The starting design is a 121-residue nanobody (VHH) directed at a peptidylprolyl isomerase from Hexamita inflata. All structures and binding changes described here are predictions of a computational model, not experimental observations.

Target sequence: MNIEKKILRPGDGQHFPLRGQTITIHYTGAFTNKTVFDSSRHRNQVYRFRLGLDQTIKAFDIFYQMSLREHVVIKVPWQLAYGELGLPNVVPPKTDVMFDLELLKID

Starting nanobody sequence: QVQLVESGGGLVQAGGSLRLSCAASGFTSDYLDFYWYRQAPGKEREWVAAIAWLSGITRYADSVKGRFTISRDNAKNTVYLQMNSLKPEDTAVYYCNVKERLSTIGIRRYWGQGTQVTVSA

Residues are numbered sequentially along each chain, not by an antibody scheme. The binder's CDR3 loop reaches into a pocket lined by target Tyr27, Tyr47, Phe60 and Phe99, against which its Ile105 packs. The backbones of binder Ile105 and Ile107 hydrogen-bond to those of target Ile57 and Gln55, respectively, while binder Thr104 bonds to target Asp38 and Tyr82. Beside the pocket, a target loop running from Glu84 to Pro93 meets CDR1, CDR2, framework Trp47 and Arg101 of CDR3.

Each design mutates the best one so far, called the reference, and is compared with it. The starting design is the first reference.

## Design 1: position 50

Mutating Ala50 to Ser in CDR2 leaves predicted binding about the same. Alanine packs against target Leu85, whereas the more polar serine makes no lasting contact. Binder Ala52 now meets that leucine and Arg59 forms a salt bridge with target Glu84, which may offset the loss. The reference stays.

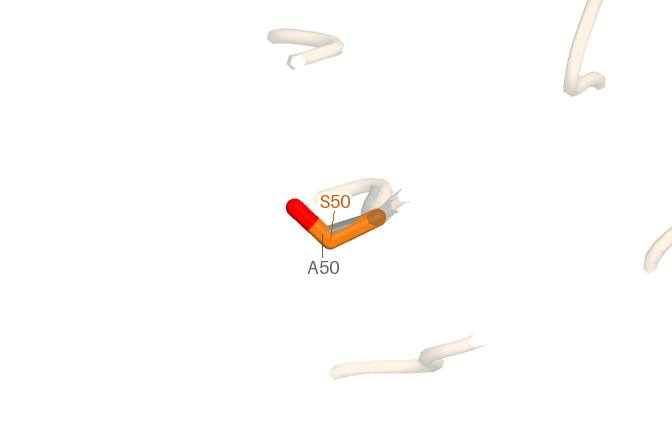
Ala50 to Ser, with the old binder overlaid on the new pose, the old side chain gray and the new one orange; target residues, blue in close-ups, are too distant to appear here. In every panel, a dashed line is a polar contact in that particular model; only those that persist from model to model count as bonds in the text.

## Design 2: positions 105 and 107

With Ile105 to Trp and Ile107 to Ser in CDR3, the design is predicted to bind far worse. The model finds no reliable placement for it, so there are no new contacts to interpret. Tryptophan may be too large for the pocket, and serine offers little to replace the packing of Ile107 on target Thr56. Either could be responsible, and both are discarded.

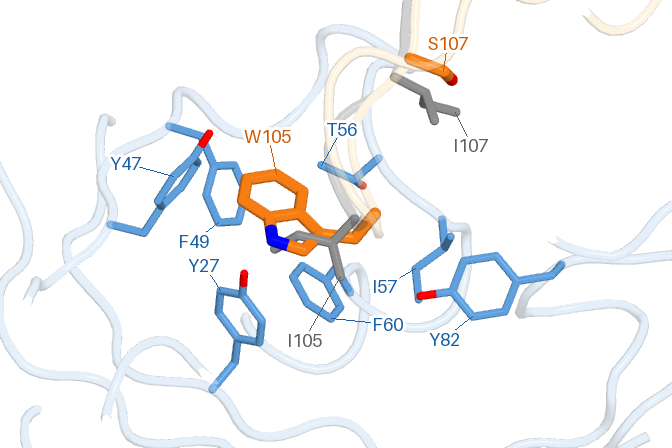
Ile105 to Trp and Ile107 to Ser, with target residues including Tyr27, Tyr47, Thr56 and Phe60.

## Design 3: positions 59 and 105

Arg59 to Ser in CDR2, together with Ile105 to His, makes the binder far less likely to bind, by the model. Again the pose is uncertain. A polar imidazole plausibly suits the hydrophobic pocket poorly, but serine also lacks the reach that lets Arg59 lie against target Glu84 and Pro93. Neither mutation is kept.

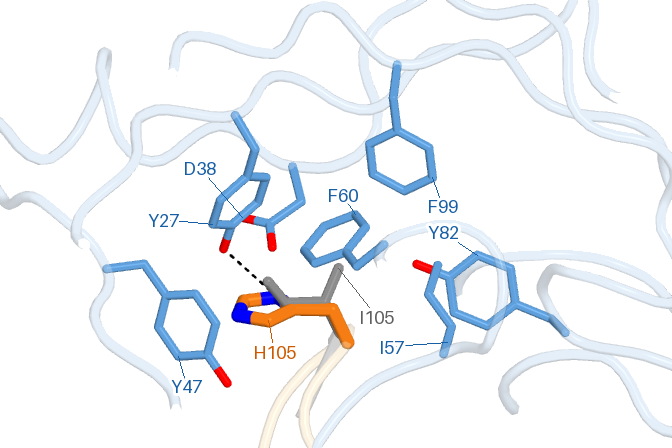
Ile105 to His, with target residues including Tyr27, Tyr47, Phe60 and Phe99.

## Design 4: position 101

When Arg101 is mutated to Val in CDR3, the modelled interface deteriorates. Valine still packs on target Leu87 but cannot make arginine's hydrogen bond to the backbone of target Gly86. The short side chain seems to give up an interaction without reaching anything new, and added contacts at binder Ile107 do not compensate. Arginine remains in the reference.

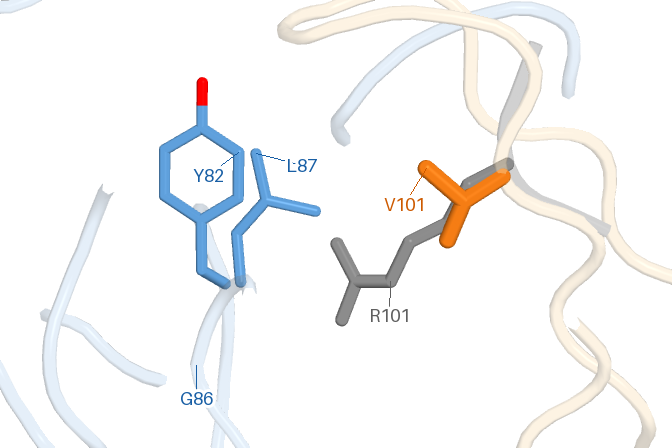
Arg101 to Val, with target Tyr82, Gly86 and Leu87.

## Design 5: positions 35 and 50

Tyr35 to Leu in CDR1 and Ala50 to Lys give a design about level with the reference by the score. Both original residues pack on target Leu85, and neither replacement holds a contact. Instead, binder Ser55 meets Leu85, Tyr31 reaches target Pro88, and Arg59 pairs with target Glu84. This loop can apparently be held in more than one way. The reference is unchanged.

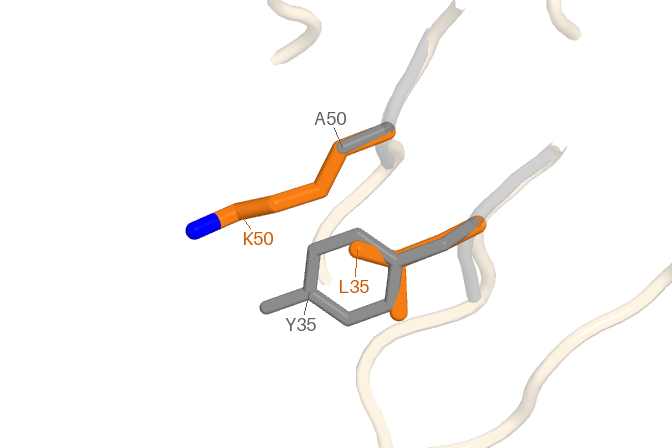
Tyr35 to Leu and Ala50 to Lys, with the old binder overlaid on the new pose and no target residue near enough to draw.

## Design 6: position 57

The binder's Ile57 to Trp, in CDR2, makes little difference to predicted binding. Isoleucine only grazes target Leu85, while the larger indole packs on target Pro93. Aromatic rings often sit well against proline, but this contact away from the pocket seems to add little, and the mutation is not adopted.

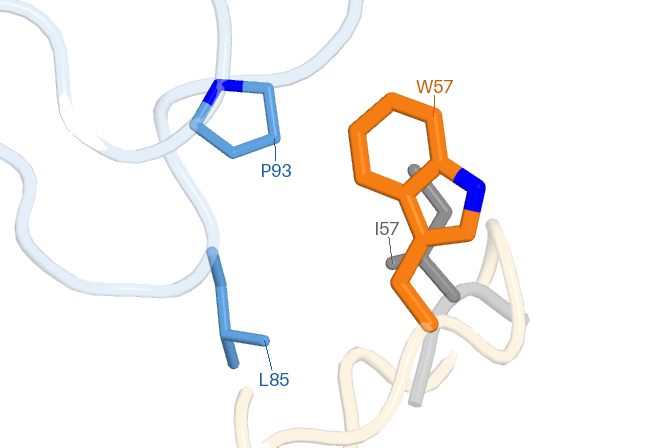
Binder Ile57 to Trp, with target Leu85 and Pro93.

## Design 7: positions 50 and 59

Ala50 to Trp combined with Arg59 to Trp is inferior by the score. Despite its size, Trp50 hardly reaches target Leu85. Trp59 still packs on target Glu84 but loses Pro93 and has no charge to complement the glutamate. Binder Asp33, Trp47 and Arg101 also lose interactions with this loop, suggesting that the bulky pair unsettles it. A new salt bridge from binder Arg109 to target Asp54 does not make up the difference, and the reference stands.

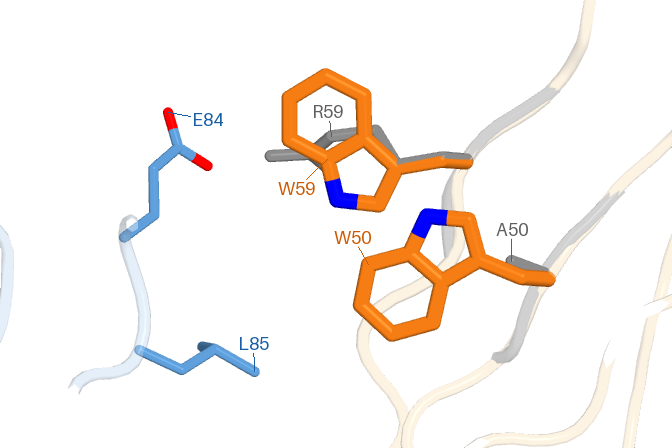
Ala50 to Trp and Arg59 to Trp near target Glu84 and Leu85, with the old binder overlaid on the new pose.

## Design 8: position 104

With Thr104 to Ser in CDR3, the modelled interface holds about steady. Serine keeps the hydrogen bond to target Asp38 and the backbone bond to target Tyr82, but without threonine's methyl group it no longer packs on target Phe37 and Leu87. The hydrogen bonds therefore appear to matter more than that packing. Threonine is retained.

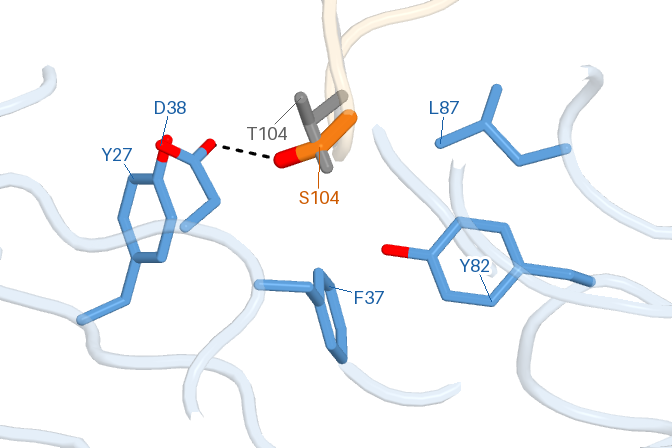
Thr104 to Ser, with target Tyr27, Phe37, Asp38, Tyr82 and Leu87.

## Design 9: positions 105 and 107

Ile105 to Val with Ile107 to Pro is predicted to bind far worse, and no dependable pose emerges. Valine is only a little smaller than isoleucine. Proline, however, removes the backbone NH and restricts the chain just where it pairs with target Gln55. That makes it the likelier cause, though this design alone cannot separate the two. Both are set aside.

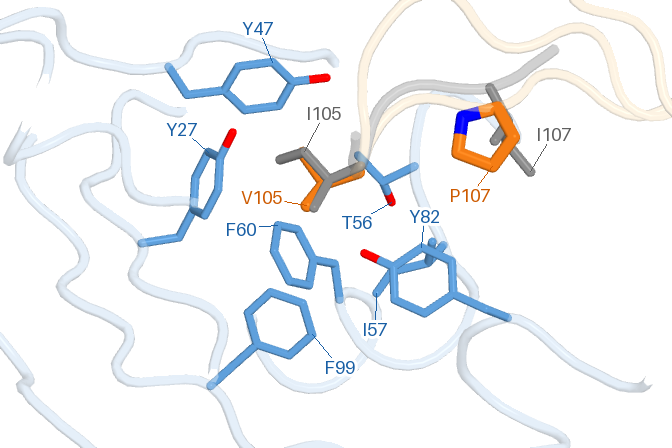
Ile105 to Val and Ile107 to Pro, with target residues including Tyr27, Tyr47, Thr56 and Ile57.

## Design 10: positions 50 and 106

Ala50 to Lys with Gly106 to Leu in CDR3 is less likely to bind, by the model. Lys50 again finds no stable partner. Gly106 lightly brushes target Tyr47, Gln55 and Thr56, and leucine gains no real packing there, while binder Arg101 loses its bond to target Gly86. Since Lys50 is tolerated in design 5, suspicion falls on the loss of glycine. The reference stays.

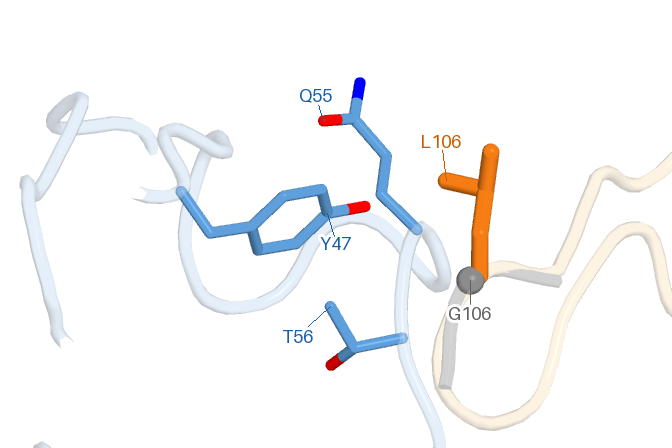
Gly106 to Leu, with target Tyr47, Gln55 and Thr56.

## Design 11: positions 103 and 105

Ser103 to Thr and Ile105 to Val, both in CDR3, leave the score essentially unchanged. Position 103 remains at the margin of target Tyr47. Valine keeps isoleucine's contacts with the aromatic pocket and the backbone bond to target Ile57. It thus appears to fit, which strengthens the case against proline in design 9. With no gain, the pair is not carried forward.

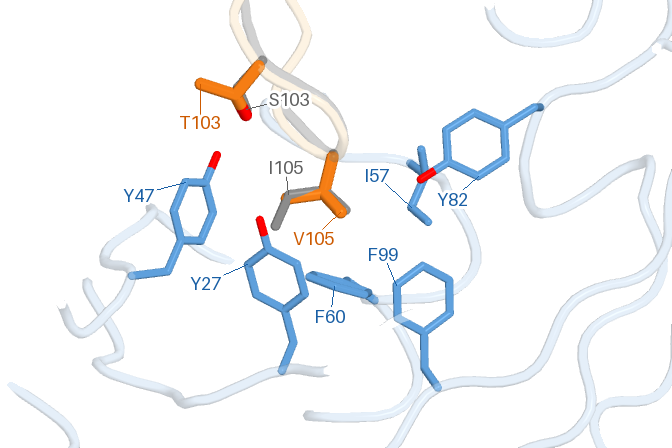
Ser103 to Thr and Ile105 to Val, with target residues including Tyr27, Tyr47, Phe60 and Phe99.

## Design 12: positions 50 and 106

After Ala50 to Ser and Gly106 to Asn, the modelled interface deteriorates. Asparagine packs on and hydrogen-bonds to target Tyr47, yet the bond from binder Arg101 to target Gly86 disappears again. Ser50 loses touch with target Leu85, but is neutral alone in design 1, which implicates Asn106. Glycine may permit a backbone shape that both leucine and asparagine resist. Neither mutation is kept.

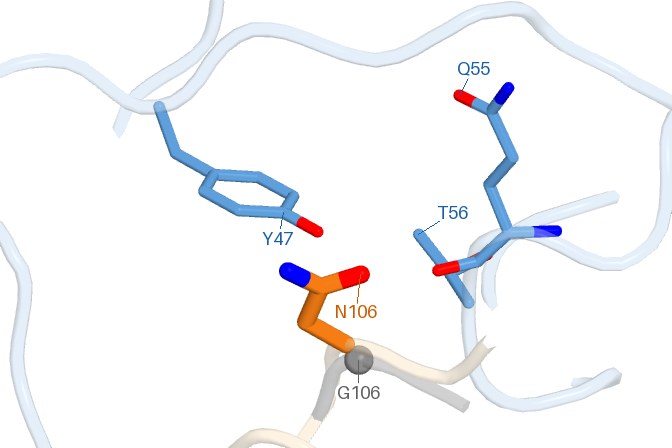
Gly106 to Asn, with target Tyr47, Gln55 and Thr56.

## Design 13: position 101

Arg101 to Tyr is predicted to bind better. Tyrosine gives up the hydrogen bond to target Gly86, as valine does, but its ring reaches target Tyr82 while still packing on Leu87. Broader packing seems to more than repay the lost bond. Elsewhere, binder Tyr31, Ala52 and Leu54 settle against target Leu87, Leu85 and Pro88, respectively. This design becomes the reference.

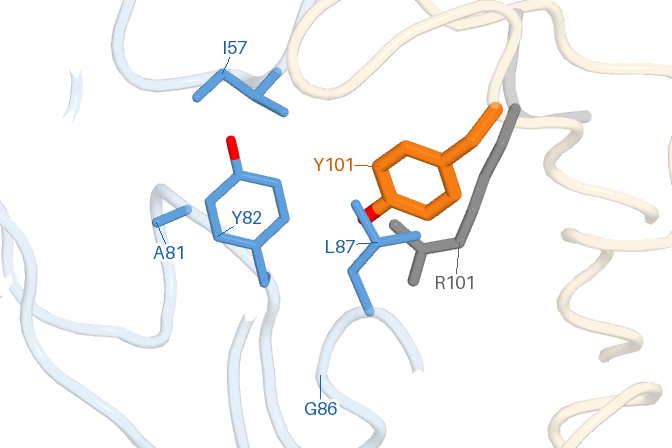
Arg101 to Tyr, with target residues including Tyr82, Gly86 and Leu87.

## Design 14: position 33

Asp33 to Tyr in CDR1 is inferior to the new reference by the score. Tyrosine preserves the packing on target Leu85 and adds a hydrogen bond to the backbone of target Gly86. A close approach of like charges, binder Arg59 and target Lys94, also goes away. These changes look favorable and do not explain the outcome. Aspartate stays.

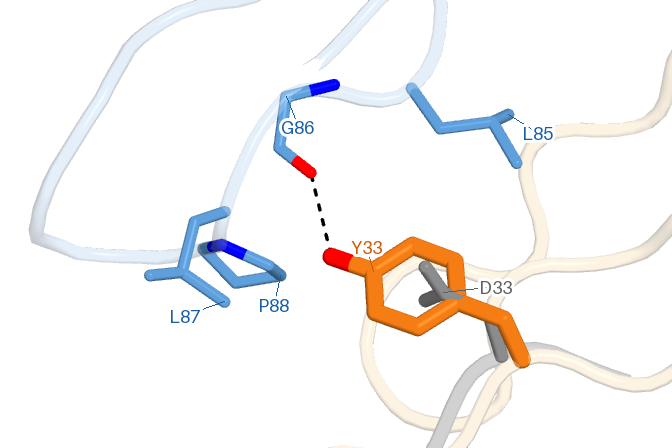
Asp33 to Tyr, with target Leu85, Gly86, Leu87 and Pro88.

## Design 15: positions 55 and 105

With Ser55 to Asn in CDR2 and Ile105 to Val, the modelled interface improves. Serine only skims target Pro88, whereas the longer asparagine packs against it. Valine loses side-chain contact with target Ile57 but keeps the backbone bond and the aromatic pocket, and binder Thr104 regains packing on target Phe37. Valine's neutral showing in design 11 hints that Asn55 contributes, but neither mutation is tested alone. Both join Tyr101 in the reference.

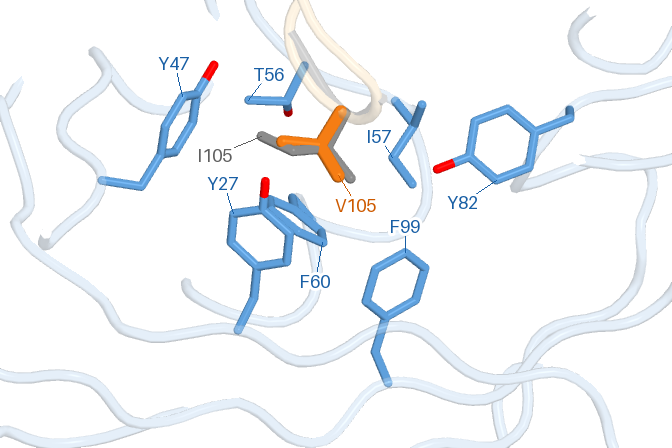
Ile105 to Val, with target residues including Tyr27, Tyr47, Ile57, Phe60 and Phe99.

## Design 16: positions 107 and 109

Ile107 to Lys and Arg109 to Asn, both in CDR3, make binding less likely, by the model. Lysine keeps the backbone bond to target Gln55 and adds one to Thr56, but trades packing along target Asp54, Gln55 and Thr56 for contact with target Ile57. Asn109 hydrogen-bonds to Asp54, which arginine scarcely touches. Meanwhile, binder Tyr31 and Leu54 leave target Pro88. The new hydrogen bonds may be worth less than the lost packing, and the reference is retained.

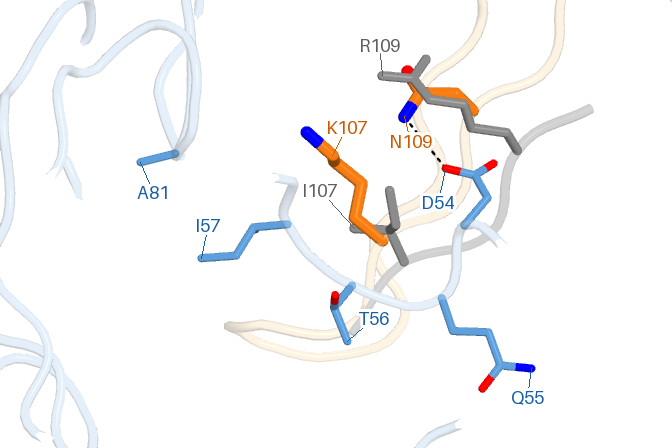
Ile107 to Lys and Arg109 to Asn, with target residues including Asp54, Gln55, Thr56 and Ile57.

## Design 17: positions 101 and 107

Tyr101 to Trp with Ile107 to Phe is superior by the score. The larger indole keeps target Tyr82 and Leu87 and extends to target Ile57. Phenylalanine packs on target Asp54 and Thr56 and preserves the backbone bond to Gln55. Binder Thr104 gains a hydrogen bond to target Tyr27, and Arg109 forms a salt bridge with Asp54. Wider hydrophobic coverage is a plausible explanation, though the credit cannot be divided between the mutations. Both are kept.

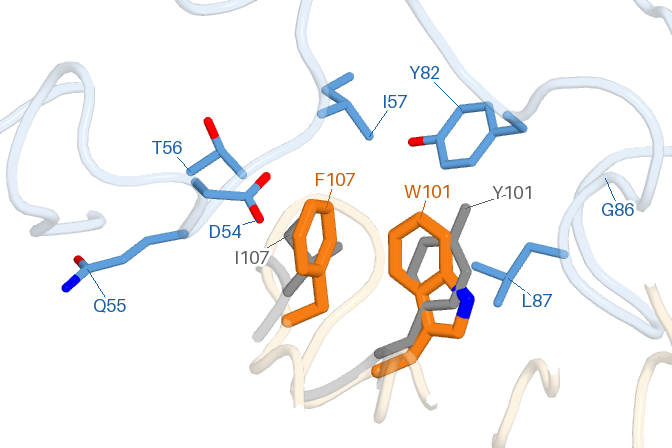
Tyr101 to Trp and Ile107 to Phe, with target residues including Asp54, Thr56, Ile57, Tyr82 and Leu87.

## The resulting binder

Design 17 is the best overall. It differs from the start by Ser55 to Asn, Arg101 to Trp, Ile105 to Val and Ile107 to Phe. It is predicted to bind far better than the starting design, and the model is confident of its interface.

Final nanobody sequence: QVQLVESGGGLVQAGGSLRLSCAASGFTSDYLDFYWYRQAPGKEREWVAAIAWLNGITRYADSVKGRFTISRDNAKNTVYLQMNSLKPEDTAVYYCNVKEWLSTVGFRRYWGQGTQVTVSA

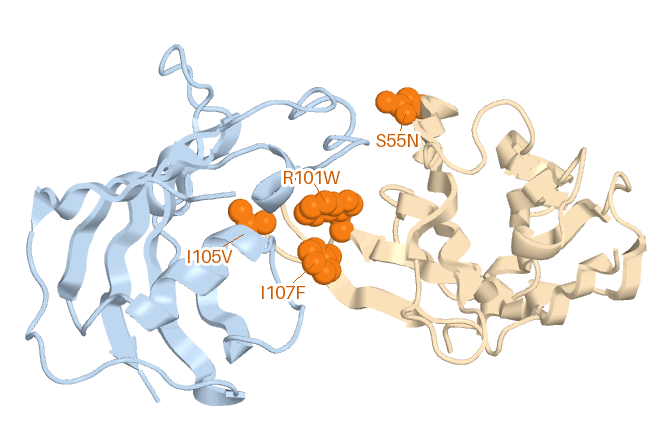
The final complex, with the target pale blue, the binder pale orange and the side chains that differ from the start as orange spheres.

## What the target wants

The predictions favor a binder anchored by CDR3. Position 105 suits a branched aliphatic residue, valine or isoleucine, in the target's aromatic pocket. Position 104 suits a small hydroxyl side chain facing target Asp38, and 106 is best left as glycine. Position 107 favors a hydrophobic residue whose backbone can pair with target Gln55. At 101, a large aromatic ring spanning target Tyr82 and Leu87 has the clearest support.

Around this core, the best model places binder Arg59 and Arg109 against target Glu84 and Asp54, and binder Leu54 and Asn55 against target Pro88. The binder's contacts with target Leu85 are more interchangeable.

The predictions argue against valine at 101 and tyrosine at 33. On the evidence of paired mutations only, they also disfavor tryptophan or histidine at 105, proline, serine or lysine at 107, and tryptophans at both 50 and 59. An added hydrogen bond alone is a poor guide here, as the predicted gains consistently accompany broader packing around an intact CDR3 anchor.